The target was a DUF4365 domain-containing protein from Clostridium.

Target sequence: MATKVEDNINNNITEEHIKEGISTAYVKAIANHAGFNIEHSEYDYGFDGTFSGIKIRKYGTKKRIVSDGCKLDFQLKASINIEIDKDIVKYNLEAKNYNDLVDIDICTPRILIVYKIPKNKEEWIKVTSSGTIFNDCAWWCYLSGCEETENKERILIKIPKNQIFNQESLKELMGKVKRGELV

Starting nanobody, numbered sequentially along the chain: QVQLVESGGGLVQAGGSLRLSCAASGATSSVFGMTWFRQAPGKEREFVAAVDTLYGGTTYLPSVKGRFTISRDNAKNTVYLQMSSLKPEDTAVYYCGGGRTLPAPTLSDIDYWGQGTQVTVSS

All the structures were computer models, and every effect on binding was predicted from them rather than measured.

With the first change, R100F in the binder's CDR3, the nanobody was predicted to bind far less avidly. R100 had only grazed the target's P160 and N162, yet with phenylalanine there the binder could not be placed reliably. Such light contacts hardly explained the loss, though the arginine may have helped shape the loop. The starting design remained the incumbent.

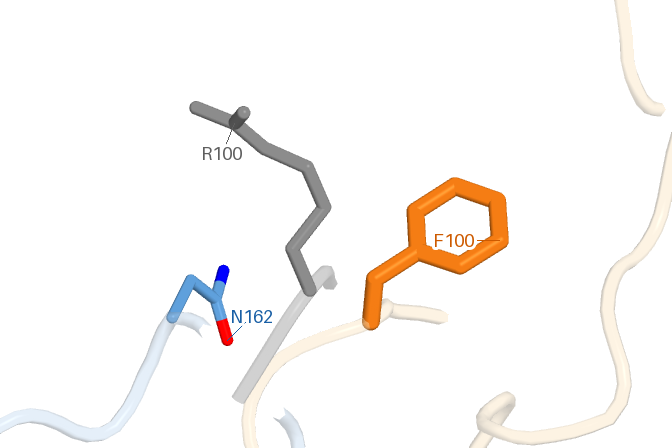
R100F beside the target's N162, with the old side chain in gray, the new one in orange and the target in blue. Dashes in these pictures mark polar contacts in a single prediction; the text counts only contacts that most of the models share.

P105R/D111N, both in CDR3, seemed to enhance the predicted affinity, and this design became the incumbent. P105 had scarcely reached the target's E181, whereas R105 lay against the target's V183 and hydrogen-bonded to the backbone of S144 and V183, a job suited to arginine's long reach. Binder position 111 made no lasting contact before or after. The binder also shifted: its R100 backbone gained a hydrogen bond to the target's N162, its S108 gained one to E181, and its F32 left I88. The arginine was the more obvious contributor, but this design could not separate the two changes.

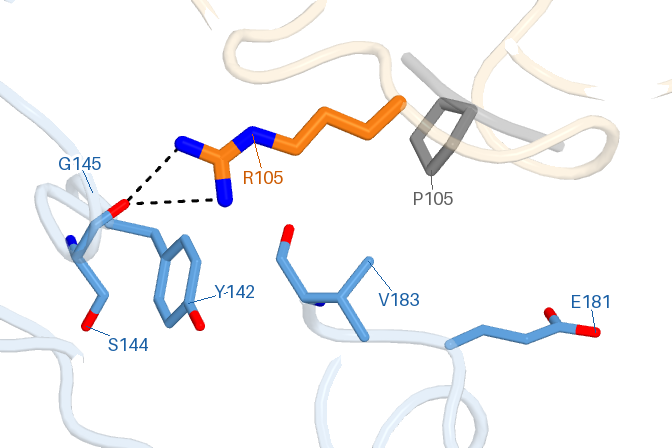
P105R with the target's Y142, S144, G145, E181 and V183.

Under L54N/D109T, the modelled interface became far weaker, and both changes were dropped. In the incumbent, L54 of CDR2 rested on the target's I88 and K158, while D109 of CDR3 formed a salt bridge with the target's K176. The variant had no convincing binding mode. Making the greasy contact polar or removing the charge could each have been responsible.

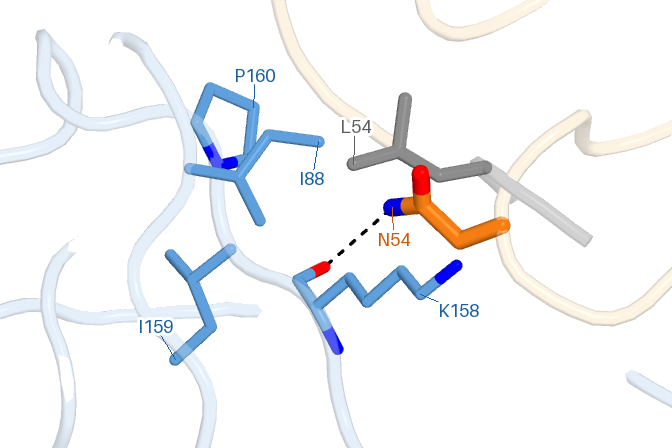
L54N with the target's I88, K158, I159 and P160.

Once F32L was introduced in CDR1, the predicted interaction weakened sharply, so F32 stayed. Its ring had lain against the target's D87 and P160, and with leucine no dependable arrangement of the complex emerged. Aromatic faces often sit well on proline, and a branched side chain may have been a poor substitute despite being hydrophobic.

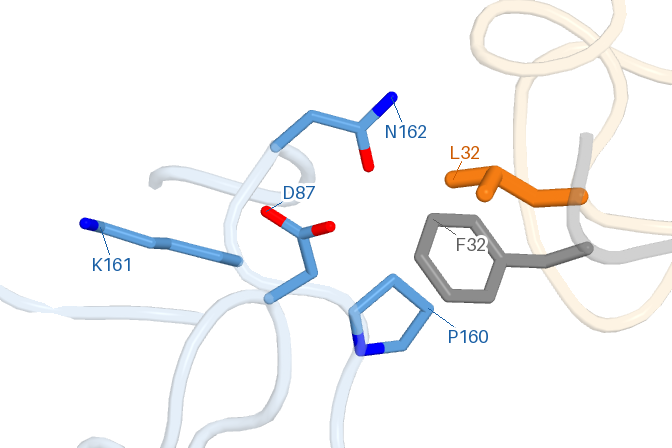
F32L with the target's D87, P160, K161 and N162.

Under P103I in CDR3, computed binding was essentially unaffected, and the incumbent stood. The proline had touched the target's Y142, and isoleucine reached W140 and K176 as well. The binder's S29 regained a hydrogen bond to the target's D87 and its F32 returned to I88, but hydrogen bonds from the binder's R105 and S108 to the target's S144 and E181, respectively, disappeared. There was evidently room for a larger side chain, with no net reward.

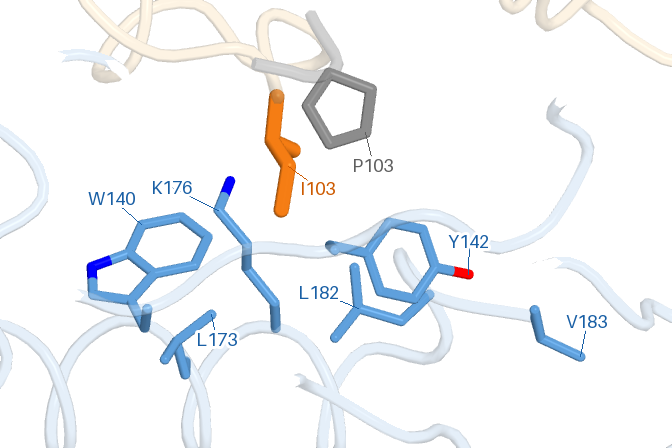
P103I with the target's W140, Y142, L173, K176, L182 and V183.

With L102M, also in CDR3, predicted binding weakened, and leucine was kept. Both residues leaned on the target's P160 and hydrogen-bonded through their backbone to its Q163, so the contacts did not account for the difference. The more flexible methionine may have cost more to hold in place.

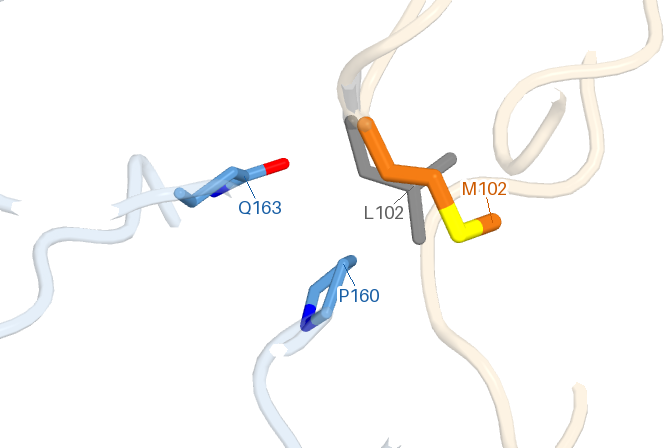
L102M with the target's P160 and Q163.

With A104S in CDR3, the binder was expected to hold the target more avidly, and this design took over as incumbent. Neither alanine nor serine touched the target consistently. Elsewhere, the binder's S29 bonded to the target's D87 and its F32 met I88, while its R105 and S108 lost their hydrogen bonds to the target's S144 and E181. The same exchange had accompanied P103I without benefit, so it was a poor explanation. An effect of the hydroxyl on the loop's conformation or solvation was possible.

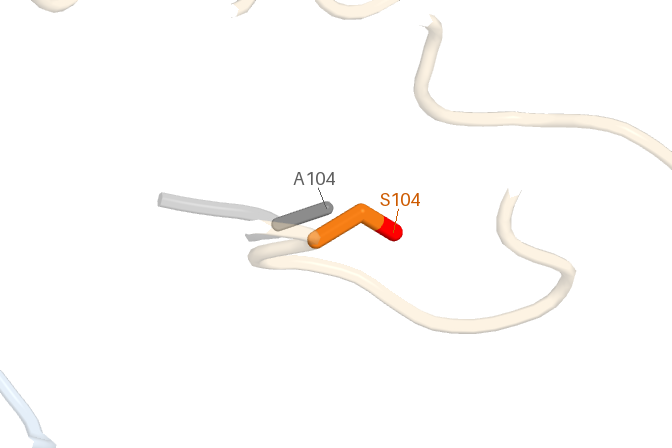
A104S, with no target residue near enough to be drawn.

The reversion R105P seemed to diminish the predicted affinity greatly and was discarded. R105 had been hydrogen-bonded to the backbone of the target's V183, and with proline the binder found no well-defined position. Proline cannot donate a hydrogen bond and also constrains the backbone. This supported a real contribution from the arginine, although the starting design had accommodated P105, so the severity probably depended on the other changes now in CDR3.

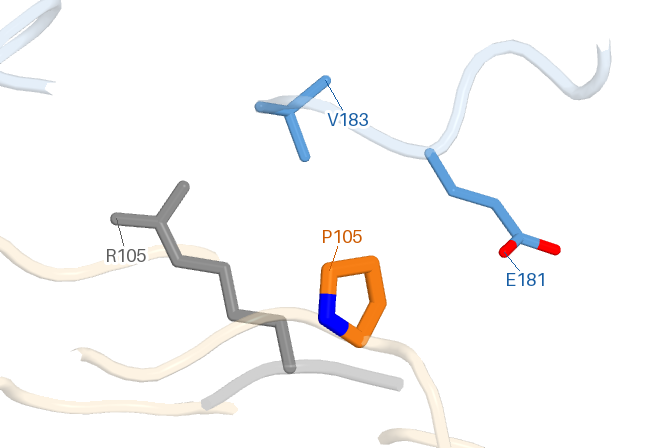
R105P with the target's E181 and V183.

Under G57K in CDR2, the modelled interface became far stronger, giving a new incumbent. Glycine had made no persistent contact, but lysine ran along the target's G145 and C146 and hydrogen-bonded to the backbone of S144. Its methylenes could cover this loop while its amine offered a donor to exposed backbone, which probably explained the gain. The binder's P103 also picked up the target's L182. Its R105 gave up the hydrogen bond to V183, suggesting that this particular bond was dispensable.

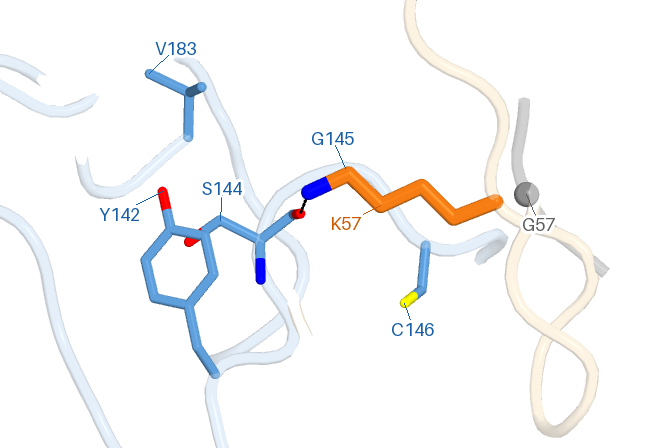
G57K with the target's Y142, S144, G145, C146 and V183.

Once F32A was introduced, the computed interaction weakened, and phenylalanine was again retained. Alanine still touched the target's P160 but no longer reached D87 or I88. New contacts from the binder's L54 and Y55 to the target's I88 and K158 apparently did not compensate. The penalty was milder than for leucine, albeit on a different incumbent, so it did not simply follow size. What both replacements lacked was the aromatic ring.

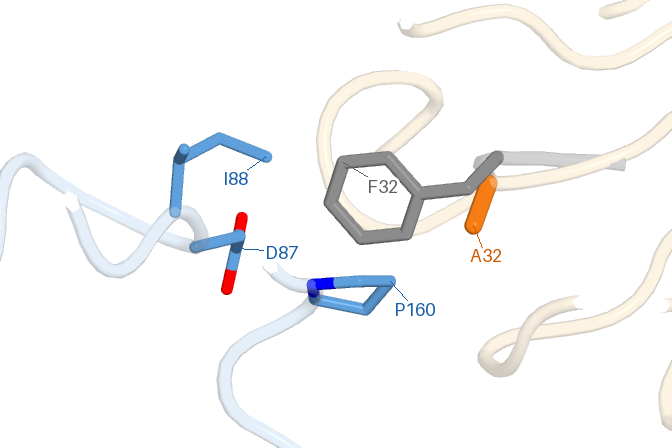
F32A with the target's D87, I88 and P160.

Under T106S in CDR3, predicted binding was better, and the change was carried forward. Threonine had merely rested against the target's E181, whereas serine kept that contact, hydrogen-bonded to E181 and touched K176. Shedding the methyl group may have let the hydroxyl approach the carboxylate at a better angle. The binder's K57 also gained a hydrogen bond to the backbone of the target's V183, its T59 settled against V183, and its S104 met K176. In exchange, its S29 lost the bond to the target's D87, and its P103 came away from Y142 and L182.

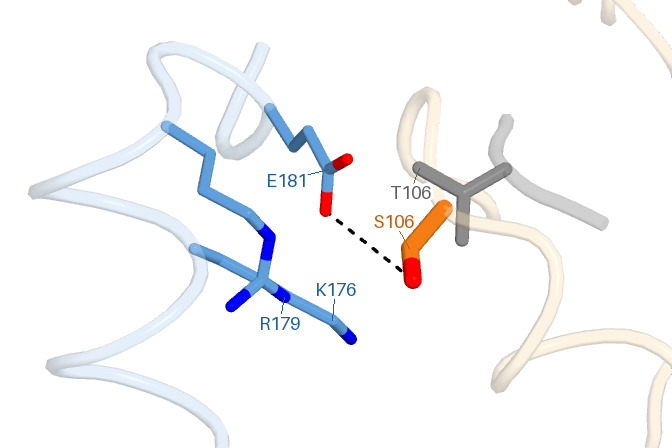
T106S with the target's K176, R179 and E181.

With Y55L in CDR2, binding was predicted to weaken greatly, and the incumbent stood. Leucine preserved the tyrosine's contacts with the target's L143 and C146 but could not make its hydrogen bond to the backbone of K158. That bond was the likeliest missing piece, though the ring's shape could also have mattered. Added contacts from the binder's L54 and L102 to the target's I159 and Q163 did not rescue the design.

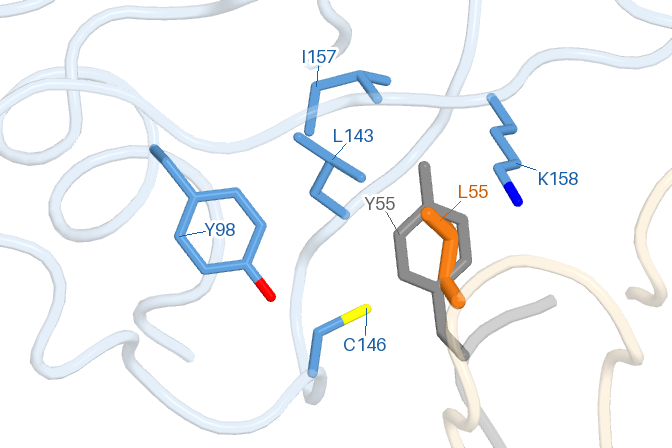
Y55L with the target's Y98, L143, C146, I157 and K158.

With K57L/S104A, the binder was expected to bind less avidly, and neither change was kept. L57 still covered the target's G145 and C146 but lost the hydrogen bonds to the backbone of S144 and V183, while A104 lost touch with the target's K176. The binder's T59 left V183, and its R105 lost both packing and a main-chain hydrogen bond with E181. Its P103 regained the target's Y142, but its D109 came close to the similarly charged E172. With both CDR2 and CDR3 altered, the cost could not be assigned to either alone.

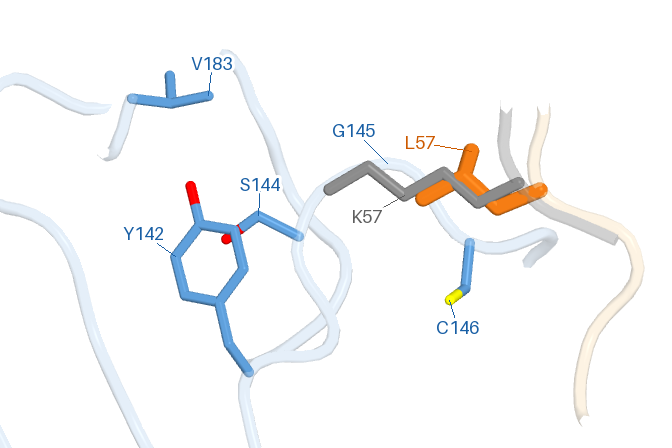
K57L with the target's Y142, S144, G145, C146 and V183.

K57Q by itself seemed to diminish the computed affinity, so lysine stayed. Glutamine kept the contacts with the target's G145 and C146 and the hydrogen bond to the S144 backbone. The bond to the V183 backbone was gone, however, as was the contact between the binder's T59 and that valine. Lysine's extra length, and perhaps its charge, appeared to matter for bridging the target's S144 loop and the end of its chain.

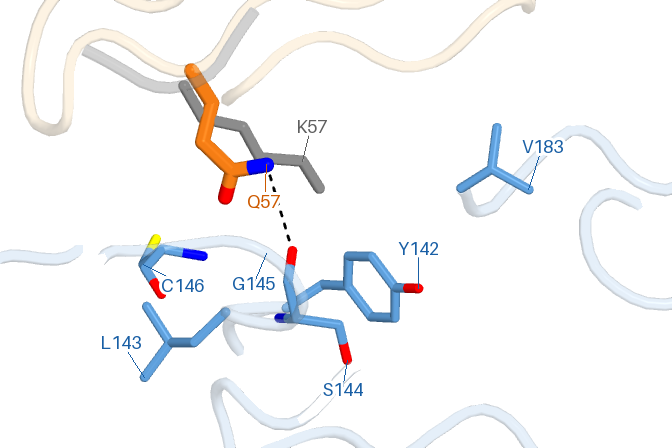
K57Q with the target's Y142, L143, S144, G145, C146 and V183.

Under S30N in CDR1, the modelled interface became neither appreciably stronger nor weaker, and the change was not adopted. Serine had only brushed the target's D87. Asparagine sat more fully against it, and the binder's S29 recovered its hydrogen bond to the same aspartate. That bond had come and gone without tracking the outcomes, so these polar contacts probably offered little over contact with water.

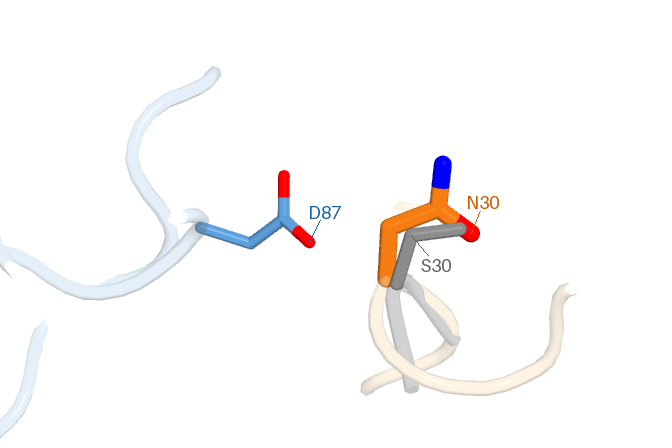
S30N with the target's D87.

Once L54Y/T101R was introduced, the predicted interaction weakened severely, and the incumbent was retained. In CDR2, L54 had lain on the target's K158 and P160, and tyrosine kept K158 but traded P160 for I88. In CDR3, T101 had touched the target's N162 and Q163, and arginine kept Q163 and formed a salt bridge with E172, while bringing its positive charge close to K176. The binder's K57 added packing against the target's S144, but its S106 lost K176 and its D109 ended up near the acidic E172. Repulsion may have outweighed the new salt bridge, though the tyrosine could equally have done the damage.

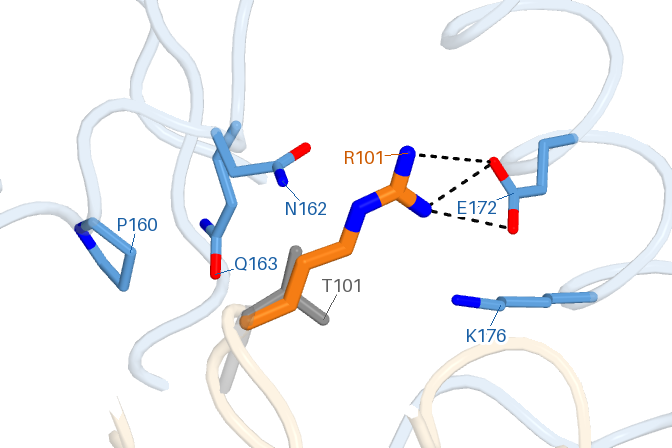
T101R with the target's P160, N162, Q163, E172 and K176.

The best design overall was therefore the incumbent carrying G57K/A104S/P105R/T106S/D111N. It was predicted to bind far better than the starting nanobody, and its interface was modelled with confidence.

Final sequence: QVQLVESGGGLVQAGGSLRLSCAASGATSSVFGMTWFRQAPGKEREFVAAVDTLYGKTTYLPSVKGRFTISRDNAKNTVYLQMSSLKPEDTAVYYCGGGRTLPSRSLSDINYWGQGTQVTVSS

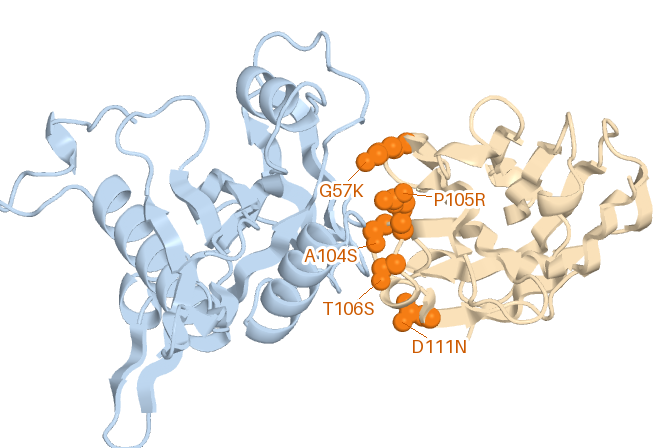
The whole final complex, with the target in pale blue, the binder in pale orange and the side chains that differ from the start as orange spheres.

Taken together, the predictions favored a binder that covered the target's P160 region with well-fitting hydrophobic side chains and offered hydrogen bonds to exposed target backbone. The covering came from an aromatic F32 against the target's D87, I88 and P160, from leucine at 102, and probably from L54, which was only ever changed alongside another residue. For the backbone, the preferred residues were tyrosine at 55, reaching the target's K158, and lysine at 57, spanning its S144 and V183. Around the target's K176 and E181, the models favored arginine at binder position 105 and small hydroxyl side chains at 104 and 106, with D109 keeping its salt bridge to K176.

The predictions argued against aliphatic replacements for the binder's F32 or Y55, methionine at 102, a shorter neutral residue at 57, phenylalanine at 100 and a return to proline at 105. On the weaker evidence of paired changes, they also discouraged removing the charge at binder position 109 or placing a positive one at 101, beside the target's K176. Extra contact from binder positions 30 and 103 brought no predicted advantage.